The target is a Tir chaperone protein (CesT) family protein from Roseateles: MTSPLDTSTPTSDLSAALPAHVGPLLAHVHGLTRAAARALGMDADAAEQAARDGGLVLDGEAVLLSPVALASAQESKLVVSVTLGLRLGEMPPAALIALLAQAPGLLAVHGMTIGSDPDGMLALHRVVDAETASSESLVQDMLTARQLALLLQDAATPKEQ

The starting binder is a nanobody, numbered sequentially along its chain: QVQLQESGGGLVQPGGSLRLSCAASGFTISSNDMSWVRQAPGEGREWVSFILPHTGETYYADSVKGRFTIARDNVKNTLYLLMDSLKSDDTAVYYCAKIVVGDDDYDYGYWGQGTQVTVSS

Modelled complex:
Amino acid sequence: MTSPLDTSTPTSDLSAALPAHVGPLLAHVHGLTRAAARALGMDADAAEQAARDGGLVLDGEAVLLSPVALASAQESKLVVSVTLGLRLGEMPPAALIALLAQAPGLLAVHGMTIGSDPDGMLALHRVVDAETASSESLVQDMLTARQLALLLQDAATPKEQ
Amino acid sequence: QVQLQESGGGLVQPGGSLRLSCAASGFTISSNDMSWVRQAPGEGREWVSFILPHTGETYYADSVKGRFTIARDNVKNTLYLLMDSLKSDDTAVYYCAKIVVGDDDYDYGYWGQGTQVTVSS
Repeated sequence: MTSPLDTSTPTSDLSAALPAHVGPLLAHVHGLTRAAARALGMDADAAEQAARDGGLVLDGEAVLLSPVALASAQESKLVVSVTLGLRLGEMPPAALIALLAQAPGLLAVHGMTIGSDPDGMLALHRVVDAETASSESLVQDMLTARQLALLLQDAATPKEQ
Repeated sequence: QVQLQESGGGLVQPGGSLRLSCAASGFTISSNDMSWVRQAPGEGREWVSFILPHTGETYYADSVKGRFTIARDNVKNTLYLLMDSLKSDDTAVYYCAKIVVGDDDYDYGYWGQGTQVTVSS
């Protein structure tokens, strides 16, 4: 196995082979993520790690910043995702139906939707224009999504009277 | 510790199909920029396919578009390259790579030993 730190491998030749707008998009989102993490009060080392991870932990819940490279750099998107802390396979069907019934309103009012990751963890997603997003707008989106996630978690838990 | 191990290569006739696997440890495939790269005899390394973290959007080099499919299995933490309609030009060592991204640039930070694919009649 070639060591990751071994420079004998000509990795620079391979980096030029990605579609022209994908590399710049990845770098841009990396910088936005680091700046957003700094704005949330993380120190420089933690913010750099968040940028490498493509996300951070806010109040104990994962927040992801995921680039989506579309046909052009100008059309490319950034997806802000906040976990709901609810696993699809562990929810009663009635709770899942009630949760999904809220999706049209979340989209219309907040520009957010409900989805799951590949492991079945439910999350809120907000799509923004990668080109015009700023660290300040992303922090606001994360905080809003987190607040909404808490409300949805509460609504998905049966209440006793 | 990041580790990548490719497998599934072999000898196949033109027009045939093959499925490559890349087992990953030390990181989660779905949260990382993952790529397949190949190196033909006497040539430099060529990017083949790329999959974005989380959303899983896929990209392909023009030479393989429509014939190859990159996929991942997050339960097994394994990346795949499904190769159809193989041509002699596809003969190469195939590598799985984890990309590392910085503010200004990106590079293939980690990759495995590769698996040989030979397309011969």

All structures and outcomes here are computed predictions, not laboratory measurements.

The first mutant carries Y59->A in the binder's CDR2. The starting design cannot be placed on the target with confidence, so the tyrosine's partners are unknown. The substitution is predicted to be roughly neutral, and the starting design remains the incumbent, the best design so far. A59 makes no consistent contact with the target, so little can be inferred about this position.

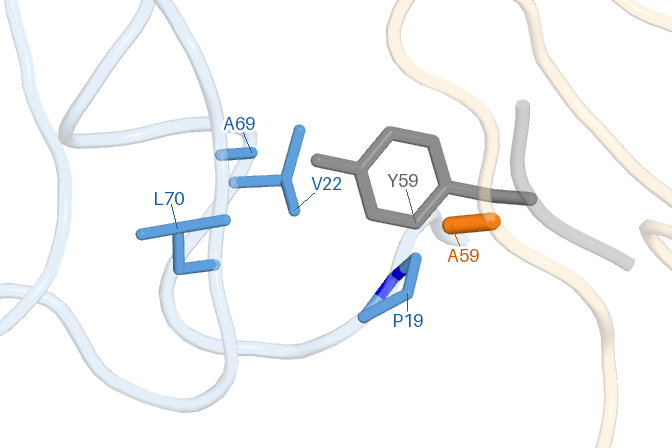
Y59->A near target P19, V22, A69 and L70, with the old side chain in gray, the new one in orange and target residues in blue. Here and below, any dashes link polar atoms that lie close in one sampled model; a bond that most other predictions lack is treated as absent in the text.

V101->A trims a valine in CDR3, again with no known contacts to compare against. The modelled interaction gets weaker, and valine stays. This mutant also lacks a reliable pose, so any explanation is tentative, but the shorter side chain may offer too little nonpolar surface.

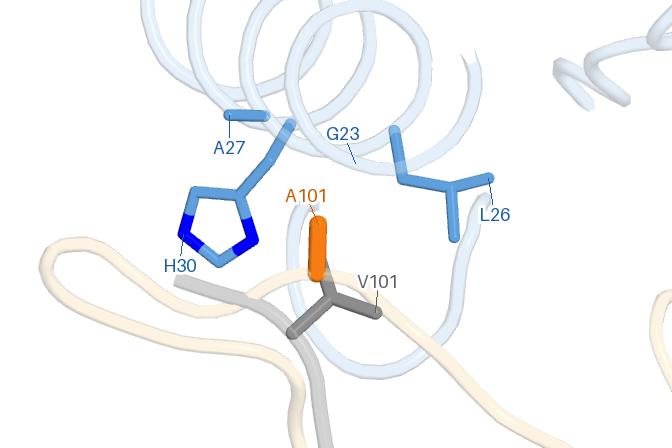
V101->A with target G23, L26, A27 and H30.

Y106->L replaces a CDR3 tyrosine, whose partners are likewise undefined, with a smaller aliphatic residue. The mutant is a poorer predicted binder and is set aside. Its position on the target is uncertain, leaving open whether the ring, the hydroxyl or both are missed.

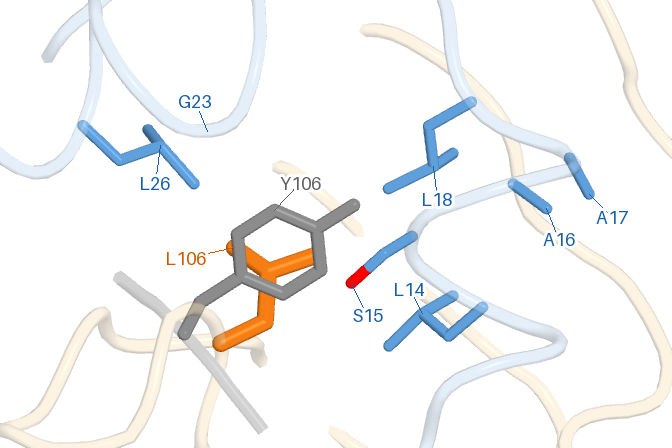
Y106->L beside target L14 to L18, G23 and L26.

E57->Q turns a CDR2 glutamate with no assignable contacts into a neutral amide of nearly the same shape. The substitution is computed to be favorable, and this mutant becomes the incumbent. The binder now adopts a defined pose, in which Q57 forms a hydrogen bond with the backbone of target A69. Glutamine can donate a hydrogen bond as well as accept one, and it is easier to remove from water than a carboxylate, which may suit this uncharged stretch.

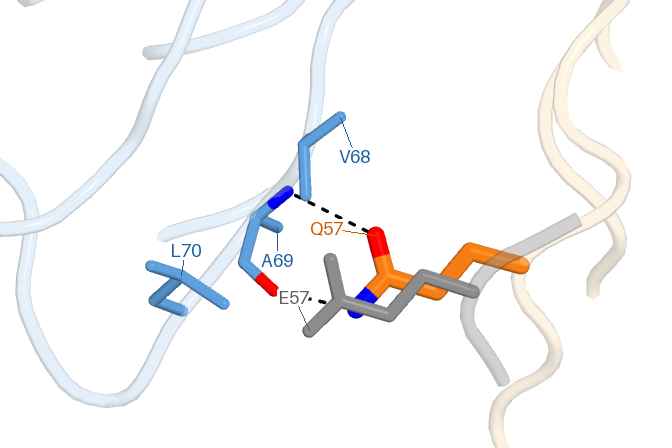
E57->Q next to target V68, A69 and L70.

On this background, Y106->F removes the hydroxyl from a CDR3 tyrosine that bonds to the backbone of target L18 and rests against L18 and G23. The mutant is predicted to bind more weakly, so tyrosine is retained. With phenylalanine there is no longer a dependable pose. Because the ring is preserved, the lost hydrogen bond is the likely cause in this design.

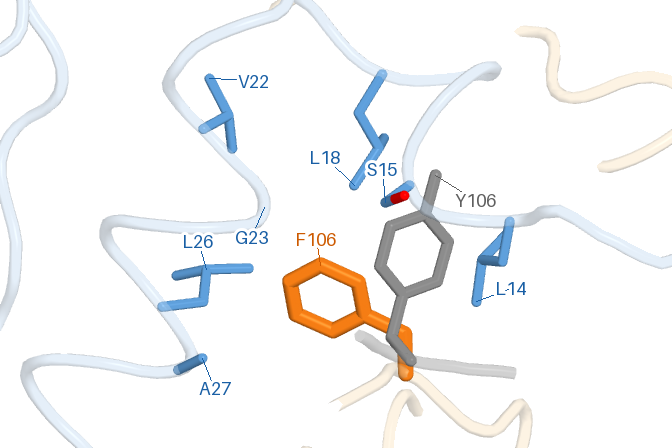
Y106->F among target L14, L18, V22, G23 and L26.

T55->N alters a CDR2 threonine that only grazes S66 and P67 on a target strand. The modelled interaction gets much weaker, and the substitution is discarded. The mutant has no well-defined placement, a loss that such light contacts do not explain. One possibility is that the branched threonine helps hold the loop in shape.

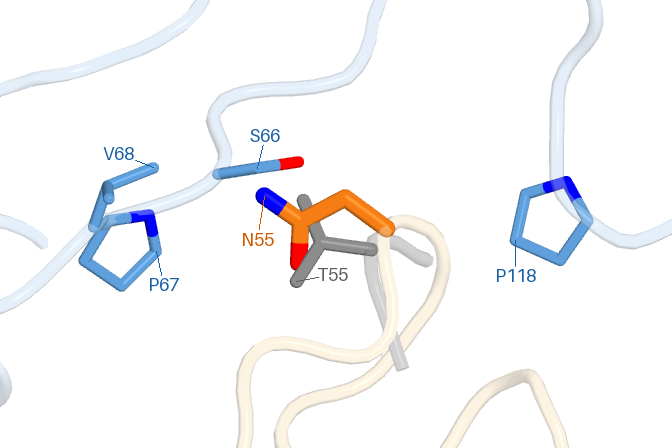
T55->N with target S66, P67, V68 and P118.

In CDR3, D103->Y replaces an aspartate that forms a salt bridge with R34 on a target helix. This is predicted to be severely damaging, and the incumbent stands. No trustworthy contacts can be assigned to the tyrosine. The mutant probably suffers from losing the charge pair, although the bulk of the ring may add to the cost.

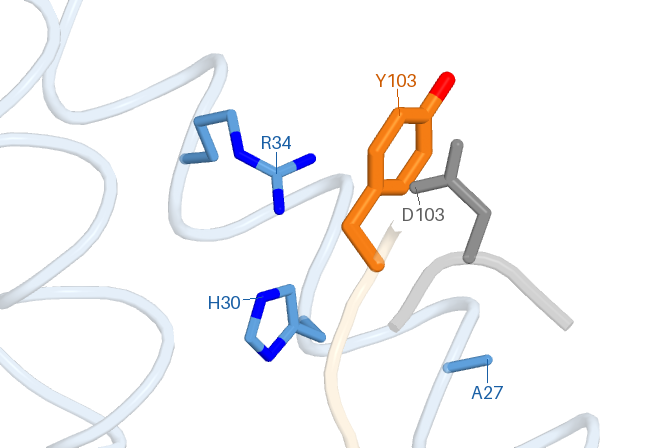
D103->Y alongside target A27, H30 and R34.

V101->D puts a charge in place of the CDR3 valine, which in the incumbent lies against L26 and A27 of the same target helix. The result is a far poorer predicted binder and is not kept. The pose again becomes uncertain. Burying a carboxylate against nonpolar side chains is costly, and together with the alanine result this suggests that the site needs a hydrophobic group larger than a methyl.

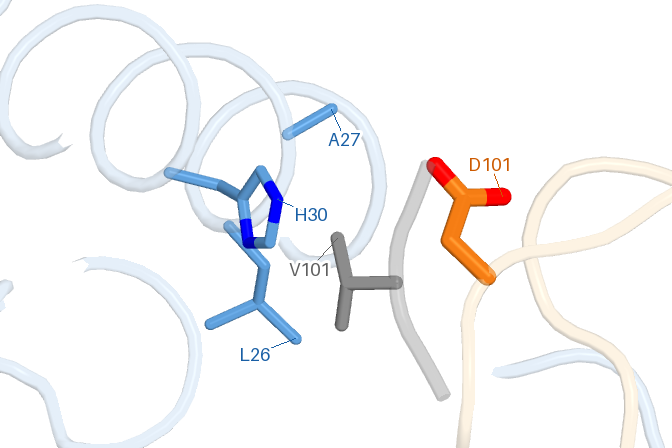
V101->D, overlaid on the earlier design's pose, with target L26, A27 and H30.

Y106->N offers a small amide in place of the CDR3 tyrosine that contacts target L18 and G23 and bonds to the L18 backbone. The substitution is computed to be unfavorable and is dropped. The mutant cannot be positioned reliably. Asparagine can form hydrogen bonds, but it is probably too short to reproduce this one and too polar to compensate through packing.

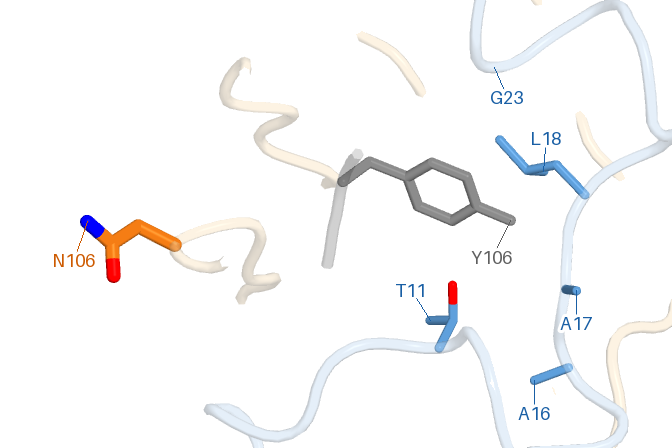
Y106->N, superimposed on the earlier design's pose, with target A16, A17, L18 and G23.

P53->R introduces a long, positively charged side chain at a CDR2 proline that has no lasting contact with the target. The modelled interaction gets stronger, and R53 joins Q57 in the incumbent. The pose shifts, with the arginine brushing target A51, R52, D53, G54, S66 and P67, and binder H54 settling against target S66. Since the arginine's own contacts are light, the gain may come partly from freeing the loop of proline's backbone constraint.

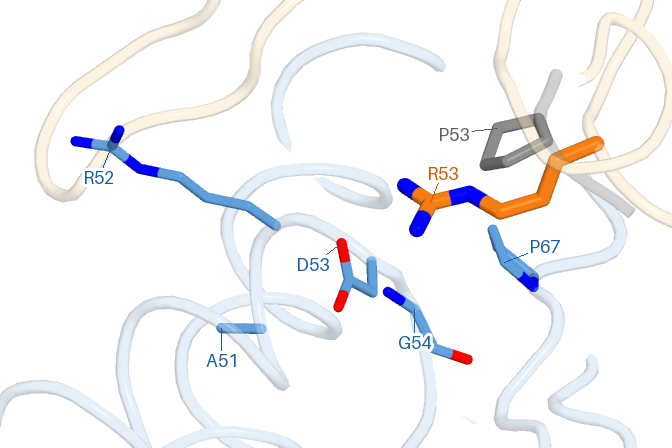
P53->R near target A51, R52, D53, G54 and P67.

Next door in CDR2, L52->N exchanges a leucine that rests on target P67 for a polar residue of similar size. The mutant is predicted to bind more weakly, and leucine remains. N52 does form a hydrogen bond to the backbone of target P67, while binder F50 gains contact with target L26 and binder Y59 with target V22. These additions apparently fail to repay the loss of nonpolar packing at position 52, a reminder that new contacts need not mean a better design.

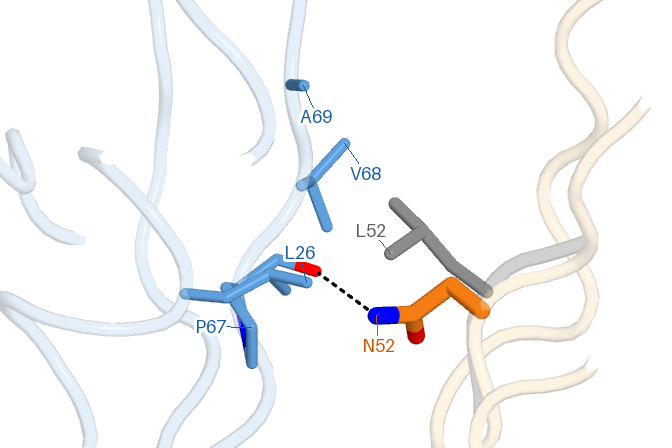
L52->N with target L26, P67, V68 and A69.

Y106->L is now made in the incumbent carrying Q57 and R53, where the tyrosine still touches target L18 and G23 and bonds to the L18 backbone. This time it is predicted to be tolerated, though with no clear gain it is not adopted. The binder shifts so that L106 meets target L14 and G23, and binder I99 also reaches L14. Binder W47 moves from target A16 to A17, and binder Y108 loses its packing and hydrogen bond with A16. New hydrophobic contacts seem to offset the losses, so the effect of a substitution can depend on its background.

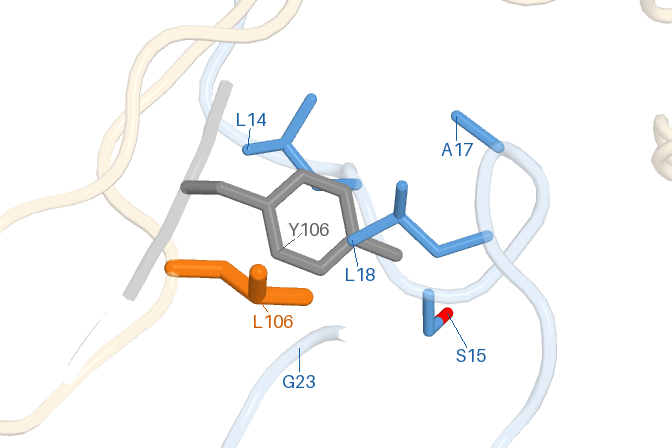
Y106->L with target L14, S15, A17, L18 and G23.

In CDR1, S31->R lengthens a serine that is only in glancing contact with target D53. The substitution is predicted to be advantageous and is carried forward. R31 forms a salt bridge with D119 in a target loop. Binder R53 also comes to lie against target P67, while binder H54 gains packing with target G54 and a hydrogen bond to target S66. The new charge pair plausibly anchors CDR1 and helps seat the neighboring CDR2.

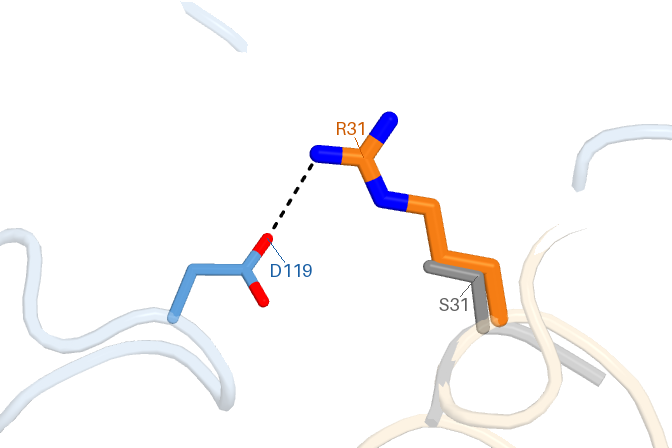
S31->R and target D119.

L52->D places a carboxylate where the CDR2 leucine now lies against target P67 and V68. It is computed to be strongly unfavorable, leaving the incumbent unchanged. D52 scarcely reaches P67, and the pose moves. Binder S30 parts from target P118, binder R53 loses its packing with target P67, and framework R45 loses its backbone hydrogen bond to target S15. As with asparagine, a polar group seems ill suited to this nonpolar patch, and a full charge more so.

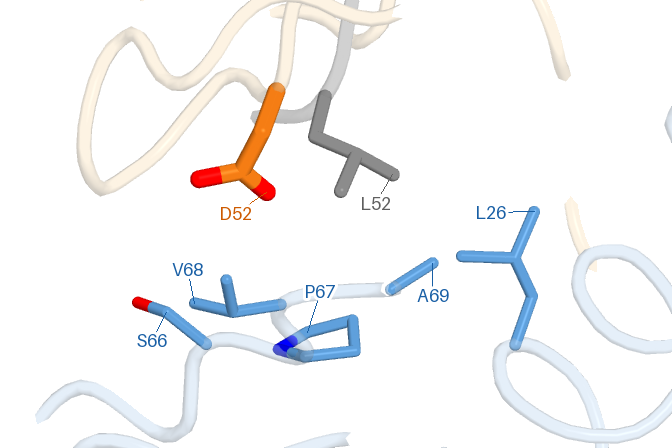
L52->D beside target L26 and S66 to A69.

L52->M gives the same leucine, in contact with target P67 and V68, an unbranched, sulfur-containing replacement. The mutant is predicted to bind more tightly and takes over as incumbent. M52 keeps the contact with P67 but not V68, and the backbone bond from binder R45 to target S15 is lost, so the contacts do not account for the gain. Methionine retains the hydrophobic character that asparagine and aspartate lack, and its flexibility may allow an easier fit.

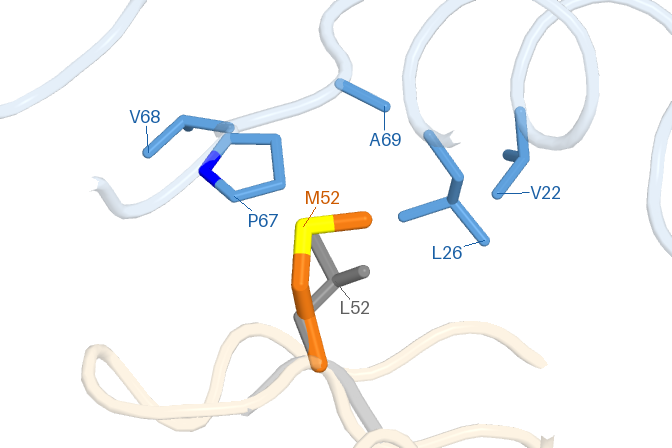
L52->M among target V22, L26, P67, V68 and A69.

D33->Y puts an aromatic ring in place of a CDR1 aspartate that just reaches target L26. This mutant is a better predicted binder, and Y33 enters the incumbent. The tyrosine nestles against target L26 and P67. Elsewhere, binder R45 regains its bond to target S15, binder R53 bonds to the backbone of target R52, and binder I99 meets target L18. The ring probably fills space between the target's helix and strand while removing a charge from nonpolar surroundings.

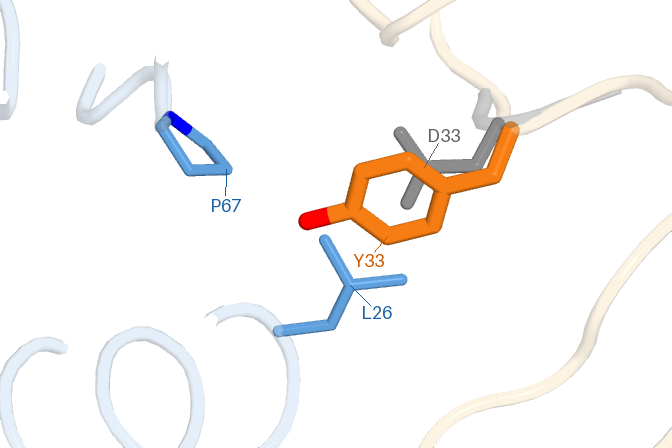
D33->Y with target L26 and P67.

D104->Y makes the same chemical exchange in CDR3, at an aspartate that skims target A27. The modelled interaction is essentially unchanged, and the incumbent keeps its aspartate. Y104 has only the same faint contact with A27. A large ring presumably adds little where it finds no surface to settle against.

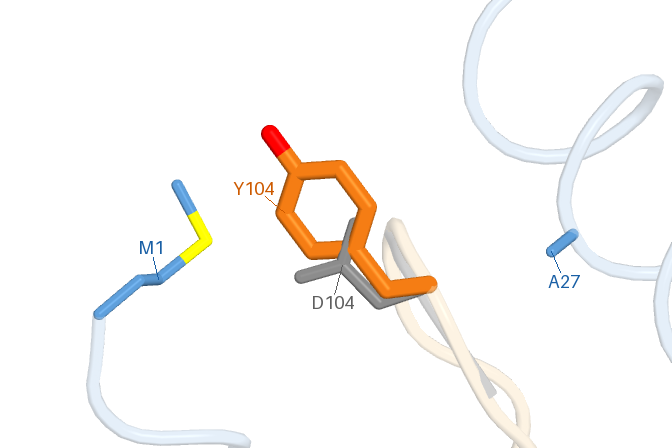
D104->Y near target M1 and A27.

R53->V shortens the CDR2 arginine, which by now lies against target G54 and forms hydrogen bonds to the backbone of target R52 and D53. The substitution is predicted to be damaging, so arginine stays. V53 makes only marginal contact with target S66 and P67. Binder H54 trades its hydrogen bond to target S66 for one to the backbone of target G54, and binder R45 loses its bond to target S15. Valine, like the original proline, lacks arginine's reach and hydrogen bond donors, which suggests that arginine contributes more than the mere removal of proline.

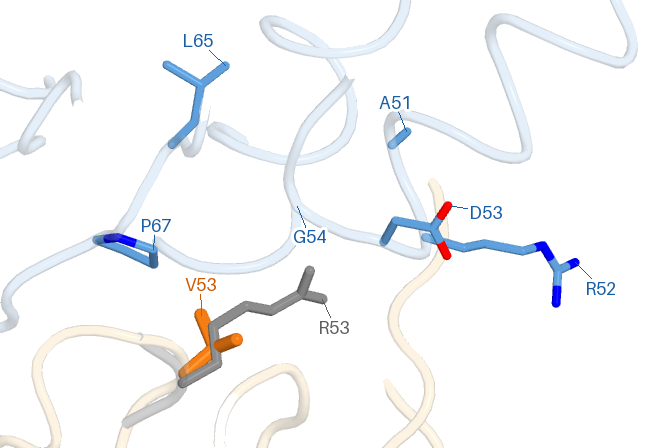
R53->V with target A51 to G54, L65 and P67.

The best design overall combines S31->R, D33->Y, L52->M, P53->R and E57->Q. It is a far better predicted binder than the starting nanobody, and its interface is modelled with confidence.

Its sequence is: QVQLQESGGGLVQPGGSLRLSCAASGFTISRNYMSWVRQAPGEGREWVSFIMRHTGQTYYADSVKGRFTIARDNVKNTLYLLMDSLKSDDTAVYYCAKIVVGDDDYDYGYWGQGTQVTVSS

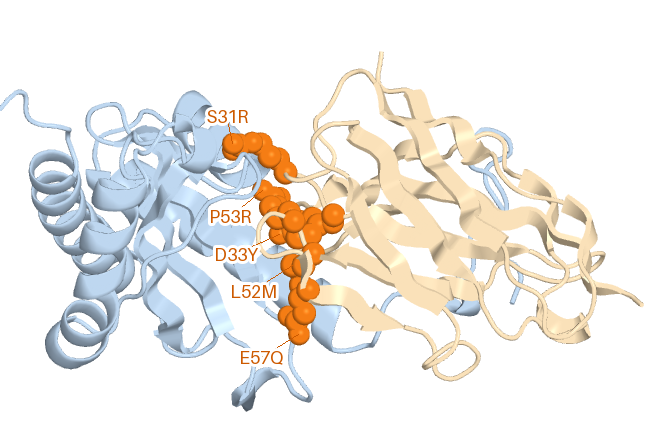
The whole final complex, with the target in pale blue, the binder in pale orange and the side chains that differ from the start as orange spheres.

Against this target, the predictions favor a binder that covers the nonpolar surface around target L26, A27 and P67 with hydrophobic side chains. Binder Y33 and M52 both lie against L26 and P67 in the final model, and binder V101 covers target L26, A27 and H30. Around this center, the predictions favor complementary charges, with binder R31 facing target D119 and binder D103 facing target R34. They also favor side chains that can bond to the target's backbone: binder R53 to target R52 and D53, binder Q57 to target A69, and binder Y106 to target L18. Binder R45, W47 and Y108 add contacts around target S15 and A16, and binder H54 engages target S66, but these positions are untested by substitution.

The predictions weigh most heavily against aspartate at binder position 52 or 101, tyrosine in place of the salt-bridging D103, and asparagine in place of T55. They also disfavor asparagine at 52, alanine at 101 and valine at 53. At binder position 106, tyrosine is the safest predicted choice, since phenylalanine and asparagine are unfavorable where tried and leucine is tolerated only in a background where the binder shifts to find other packing.